The surface this nanobody was modelled to cover was a patch of helices and adjoining loops on an ANTAR domain-containing protein from Streptomyces, with a mix of charged and hydrophobic side chains. All the structures were computed, so every effect on binding described here is a forecast, not a measurement.

Target sequence: MHWSTEPARADDVITRVQSVIASKATLEIAKGMIAQYADTTITEAAQLLTAYARQRRLRLTDTVQALVTRGMNPAAVVEAKPRT

Starting nanobody, numbered sequentially rather than by an antibody scheme: QVQLVESGGGLAQAGGSLRLSCAASGRTFNFKYMAWFRQPPGKEREFVAAGTKTGRKTYYADSVKGRFTISRDNAKNTVYLQMNSLKPEDTAVYYCAATRGYRIKEEEDYDYWGQGTQVTVSS

Predicted complex (target, then binder):
């Protein structure tokens, strides 16, 4: 095995940082979409997203990507049957 | 602890108007939506209209769109239903309801209910 891991480690760090920045931005967009649809706060929107993902045993990031990049209707998150 | 009291019902002629009021009282103010439901004679209770606390989002049943308007006065903790162009099929007991959730059309998601006010529309 070569020292290719040293240059790959530097590229991995840059890729990780870029991925984290993109994921955070996408999450904030998703919260905004939910908050606008539900006429509620960003804090409540985050809770709705988290509850939706948990109920469906999905990663939060998968739900966020569905909303932001794949055109998922915010109604599906907001109007999901609530837990009592 | 929480009470919803409807008023403004009564008799109207077809084509007429009525304005219903629902005053909310009590300690907790966690409502996300206030809504109107109605129960026509011999039928199940059905959704009429709902509005968010801010009034920025409103929803209407298809049968009342363009004729009914939900509004609120937050200083009075009161929601209104302005009913115009009334039809005999609008005859029902009208109920005010409130929910802490975001599902607005299903009556089982509403935590608080008024006792209802009768609206009768004659032809």
């Amino acid at each position: 095995m070569h020292w290719s891991t040293e240059p790959a480690r530097a590229d991995d760090v840059i890729t990780r940082v870029q991925s984290v920045i993109a994921s955070k931005a996408t999450l904030e967009i998703a919260k905004g979409m939910i908050a606008q649809y539900a006429d509620t706060t960003i804090t409540e929107a985050a809770q709705l997203l988290t509850a939706y993902a948990r109920q469906r045993r999905l990663r939060l990031t998968d739900t966020v990507q569905a909303l932001v990049t794949r055109g998922m209707n915010p109604a599906a998150v907001v109007e999901a049957k609530p837990r009592t | 602890q929480v009470q919803l009291v409807e008023s403004g019902g009564g008799l109207a002629q077809a084509g007429g108007s009525l304005r219903l009021s629902c005053a909310a009282s009590g300690r907790t103010f966690n409502f996300k939506y206030m809504a109107w439901f109605r129960q026509p004679p011999g039928k199940e209770r059905e959704f009429v209209a709902a509005g968010t606390k801010t009034g920025r989002k409103t929803y209407y049943a298809d049968s009342v769109k363009g004729r009914f308007t939900i509004s609120r006065d937050n200083a009075k903790n009161t929601v209104y239903l302005q009913m115009n162009s009334l039809k005999p099929e609008d005859t029902a007991v009208y109920y005010c309801a409130a929910t802490r959730g975001y599902r607005i059309k299903e009556e089982e998601d509403y935590d608080y209910w008024g006792q209802g006010t009768q609206v009768t529309v004659s032809s």

The starting design had no reliable placement on the target. Each mutant was built from the best design up to that point, the current lead, and compared with it.

The first mutant, Y102D with R103I in the binder's CDR3, was predicted to impair binding. It removed an aromatic ring and a positive charge, but neither design could be placed with confidence, so contacts offered no explanation.

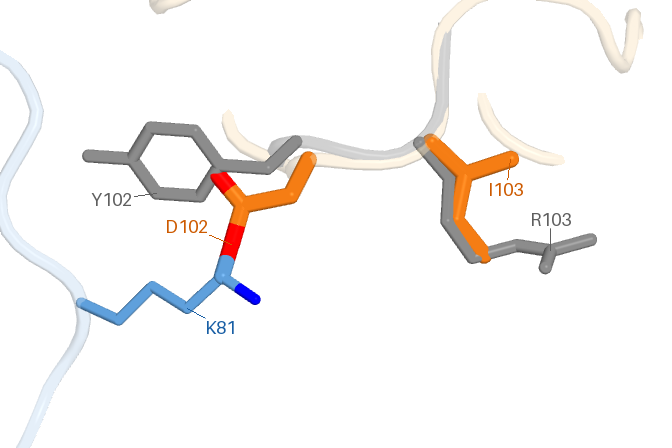
Y102D and R103I near target K81, with the old binder laid onto the new pose; old side chains are gray, new ones orange and target residues blue. These views use one predicted model apiece and draw its polar contacts as dashes; the text follows the consensus of the predictions, so the two can differ.

R56E, a charge reversal in CDR2, came out behind in the prediction. The binding mode stayed uncertain, leaving no particular interaction to blame.

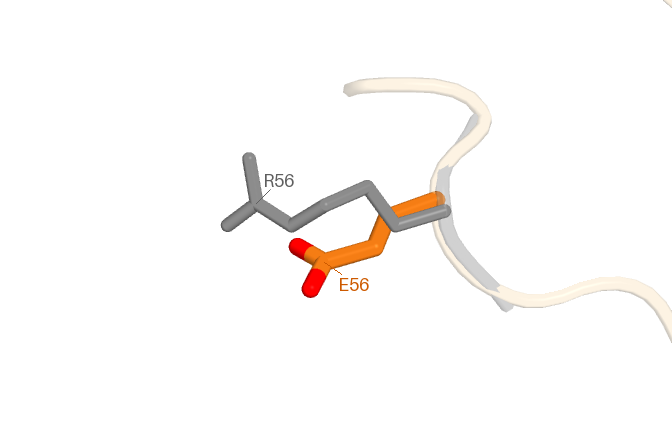
R56E, with the old binder overlaid on the new pose and no target residue near enough to draw.

Y102R on its own was predicted to be deleterious. Exchanging the ring for a flexible cation left the pose unresolved, and the starting design remained the lead.

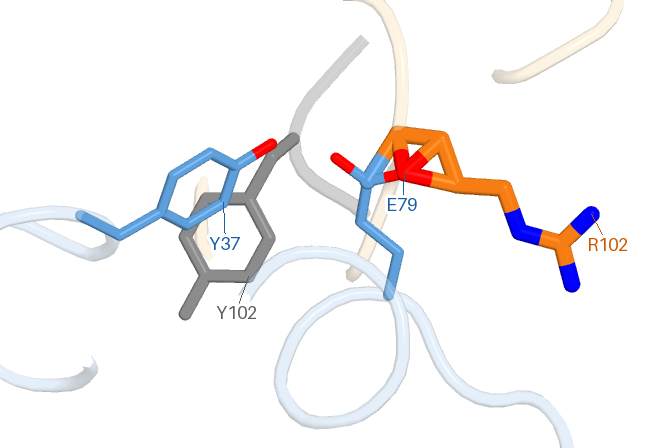
Y102R with target Y37 and E79, the old binder overlaid on the new pose.

R100K in CDR3 was predicted to improve binding and became the current lead. The nanobody now had a defined pose, although K100 made no consistent contact with the target. The smaller cation may have let the loop settle differently.

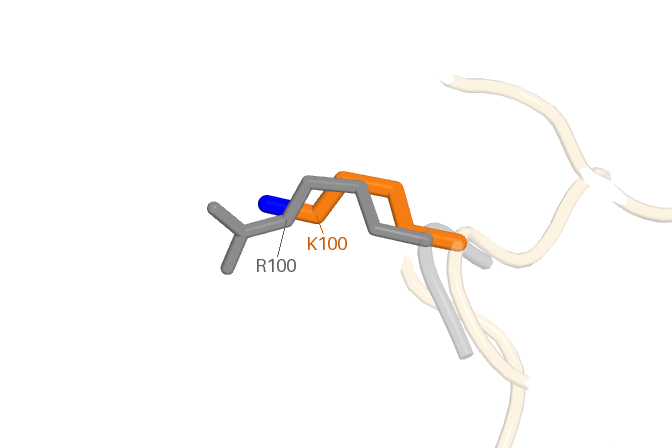
R100K, with no target residue near enough to draw.

Combining Y59L in CDR2 with R103Y was predicted to diminish binding. In the lead, Y59 only grazed target Y37, whereas R103 lay against target E79 and K81 and hydrogen-bonded to the backbone of A80. The mutant had no dependable pose. Losing the arginine seemed the likelier cause, though the two replacements were not separated.

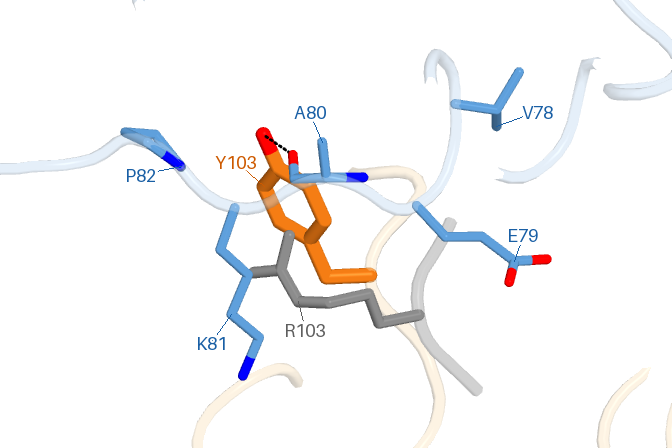
R103Y beside target V78, E79, A80, K81 and P82.

The CDR2 pair K57R and Y59N was predicted to be roughly neutral and was not kept. K57 had rested against target D39. R57 did too, while also touching target Y37 and hydrogen-bonding to its backbone. N59 gave up the tyrosine's faint contact with Y37, so the effects may have cancelled, or both may have been small.

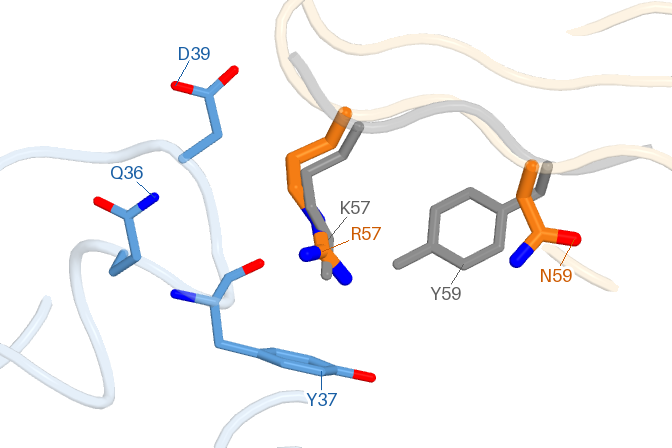
K57R and Y59N with target Q36, Y37 and D39.

Y102F was predicted to impair binding. The tyrosine had nestled against target A38, L48 and V78 and formed a hydrogen bond with T40. Phenylalanine lacks only the hydroxyl, yet the pose became unreliable, suggesting that a hydrophobic ring alone was not enough here.

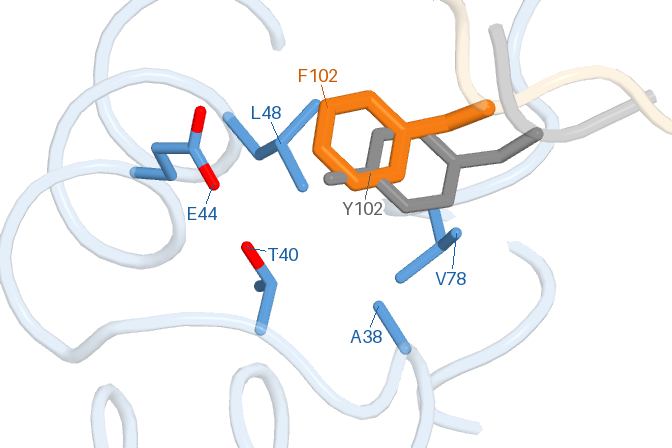
Y102F among target A38, T40, E44, L48 and V78.

F31V in CDR1 together with T52N in CDR2 was predicted to boost binding greatly, and both were carried forward. Position 31 had no lasting target contact before or after. N52 kept the threonine's hydrogen bond to target D39 while losing its close packing there, and binder K57 gained a hydrogen bond to the Y37 backbone. CDR2 may have seated better, but neither replacement could be credited alone.

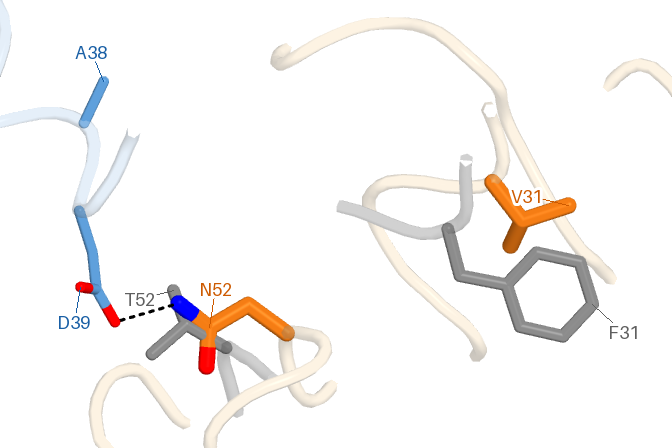
T52N and F31V, with target A38 and D39.

K32H in CDR1 came out behind the new lead in the prediction. Both side chains merely brushed target E44, so the contacts did not explain the drop. Histidine is mostly uncharged, and some attraction to that glutamate may have been lost.

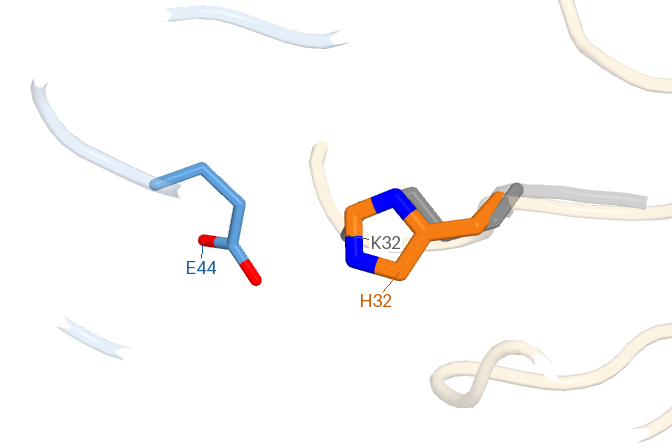
K32H near target E44.

N52S with K105R in CDR3 was predicted to diminish binding sharply. S52 still hydrogen-bonded to target D39 and sat snugly against it, but K57 lost its bond to the Y37 backbone. Position 105 stayed clear of the target with either residue. This resembled the earlier arrangement with threonine and cast suspicion on the serine.

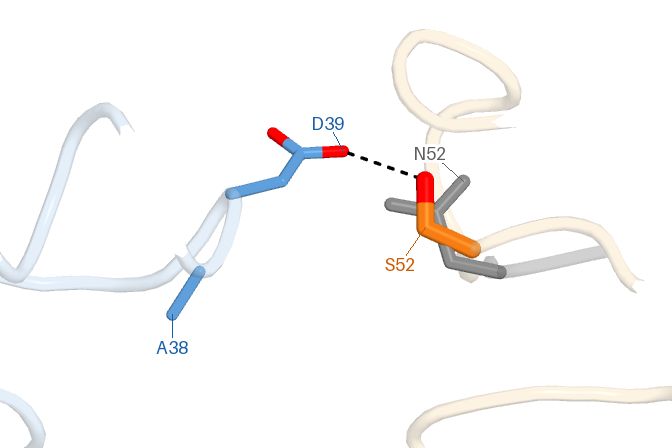
N52S with target A38 and D39.

For K57N with R103Q, the prediction was a strongly deleterious effect. K57 had linked the Y37 backbone and D39 of the target, and R103 had engaged E79, A80 and K81. With shorter, neutral amides in their place, no trustworthy pose remained. Each replacement removed reach and a positive charge beside an acidic residue, so either could have contributed.

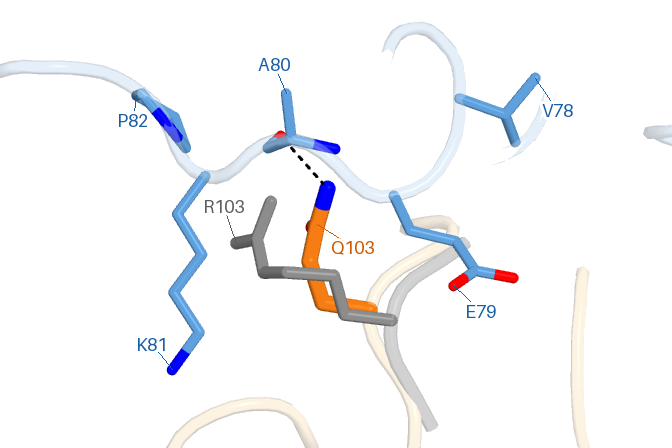
R103Q beside target V78, E79, A80, K81 and P82.

R103M alone came out far behind in the prediction. Methionine still lay along target E79 and K81, but the hydrogen bond to the A80 backbone was gone. Filling the space was apparently insufficient without arginine's guanidinium group, which can donate to a backbone carbonyl and complement a nearby glutamate.

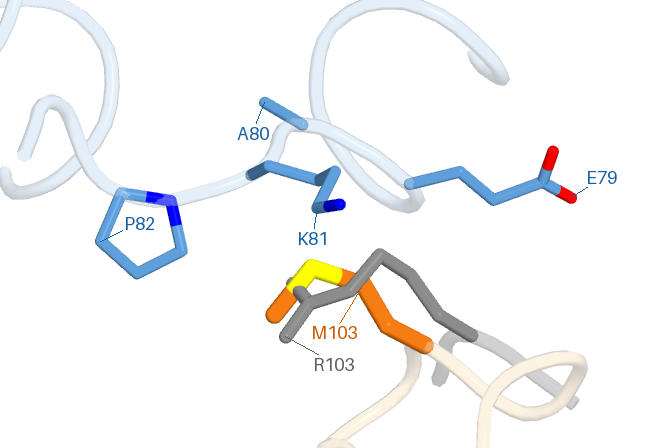
R103M with target E79, A80, K81 and P82.

Y102L with R103K was predicted to impair binding severely. Leucine preserved hydrophobicity and lysine preserved charge, yet the model could no longer place the nanobody securely, leaving no dependable counterpart to the tyrosine's or arginine's contacts. Side-chain shape probably mattered, although the pair could not show which position suffered more.

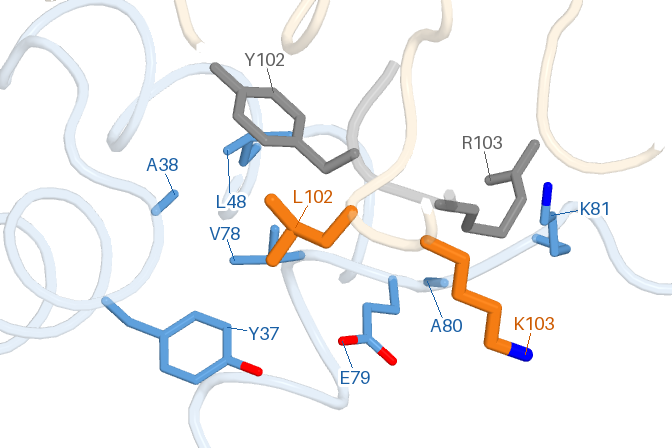
Y102L and R103K with target Y37, A38, L48, V78, E79, A80 and K81.

G101T with K105R, both in CDR3, was predicted to be beneficial and became the current lead. Neither position held a steady target contact before or after, and Y102 even lost its hydrogen bond to target T40. Replacing glycine may have stiffened the loop, but the contacts did not account for the gain. That T40 bond was evidently dispensable, so it was unlikely to be the whole explanation for Y102F.

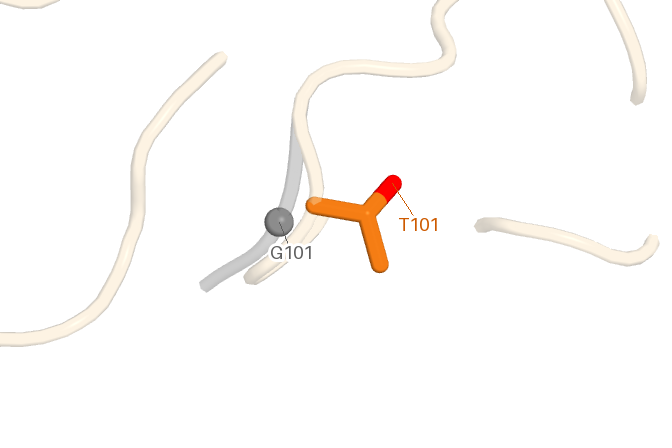
G101T, with no target residue near enough to draw.

Y102I was predicted to be highly deleterious. The tyrosine had still covered target A38, L48 and V78, whereas isoleucine left the pose in doubt. A short, branched side chain presumably could not span that hydrophobic patch as the flat ring did.

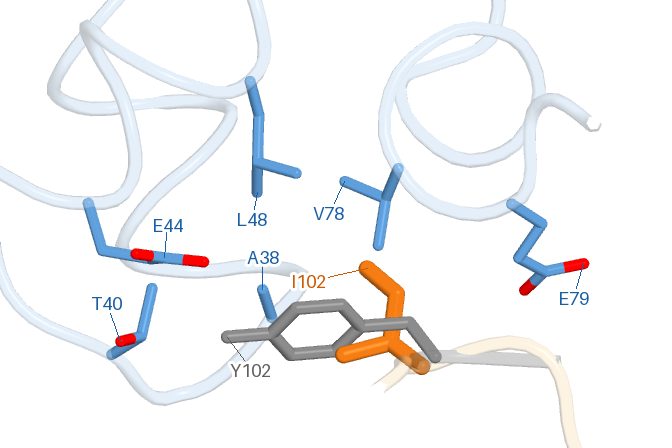
Y102I laid onto the earlier design's pose, with target A38, T40, E44, L48, V78 and E79.

R103E was predicted to diminish binding greatly. Arginine's contacts with target E79, A80 and K81 gave way to an uncertain pose. Glutamate cannot donate a hydrogen bond to a backbone carbonyl, and repulsion from E79 may have outweighed any attraction to K81.

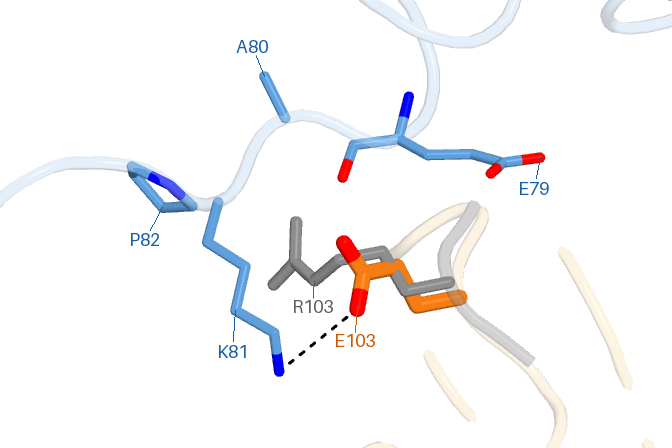
R103E beside target E79, A80, K81 and P82.

The CDR1 replacements N30R and M34T came out about level in the prediction, and the lead was unchanged. Neither position engaged the target consistently in either design, which fitted the lack of effect.

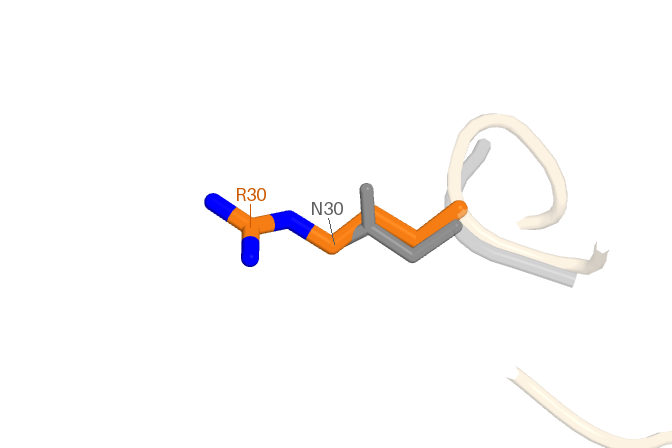
N30R, with no target residue near enough to draw.

N52S with T54S in CDR2 was predicted to impair binding by a wide margin. Both serines retained the hydrogen bonds to target D39, and S52 also pressed against it. Binder Y102 regained its bond to T40 and leaned on that residue, while K57 touched Y37 but again lost the bond to its backbone. Both N52S mutants shared that loss and a large drop, implicating the serine, although it was never tested alone.

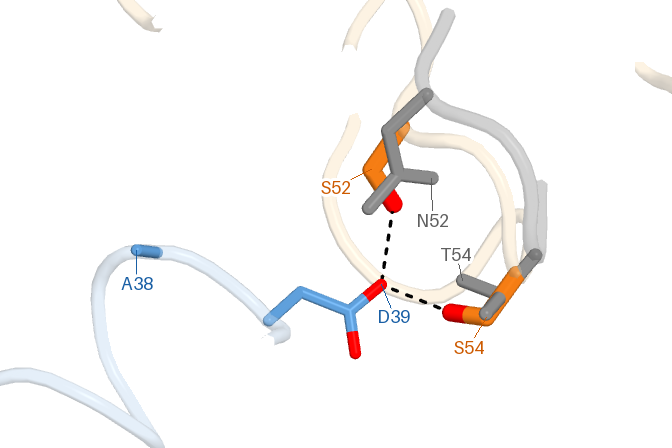
N52S and T54S with target A38 and D39.

The best design overall therefore carried F31V, T52N, R100K, G101T and K105R. It came out far ahead of the start in the prediction, with a moderately confident interface.

Final sequence: QVQLVESGGGLAQAGGSLRLSCAASGRTFNVKYMAWFRQPPGKEREFVAAGNKTGRKTYYADSVKGRFTISRDNAKNTVYLQMNSLKPEDTAVYYCAATKTYRIREEEDYDYWGQGTQVTVSS

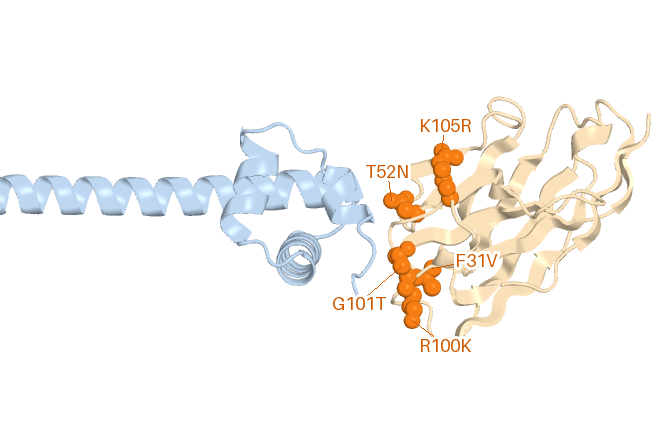
The final complex, with the target pale blue, the binder pale orange and side chains that differ from the start as orange spheres.

For this target, the predictions favored a CDR2 that surrounded target D39 with hydrogen-bond donors and positive charge. Binder N52 and T54 hydrogen-bonded to it, R56 formed a salt bridge with it, and K57 lay against it while bonding to the Y37 backbone. Position 57 appeared to suit a long cation, since arginine was tolerated alongside Y59N. In CDR3, the predictions favored tyrosine at 102, covering target A38, L48 and V78, and arginine at 103, lying along E79 and K81 and bonding to the A80 backbone.

They disfavored every replacement tried at 102 or 103, even conservative ones, as well as acidic residues at 56, histidine at 32 and the mutants with serine at 52. Extra contacts did not guarantee better predicted binding. Most of the retained replacements lay at positions with no steady target contact, so the predictions favored preserving the contacting tyrosine and arginines while varying the loop residues around them.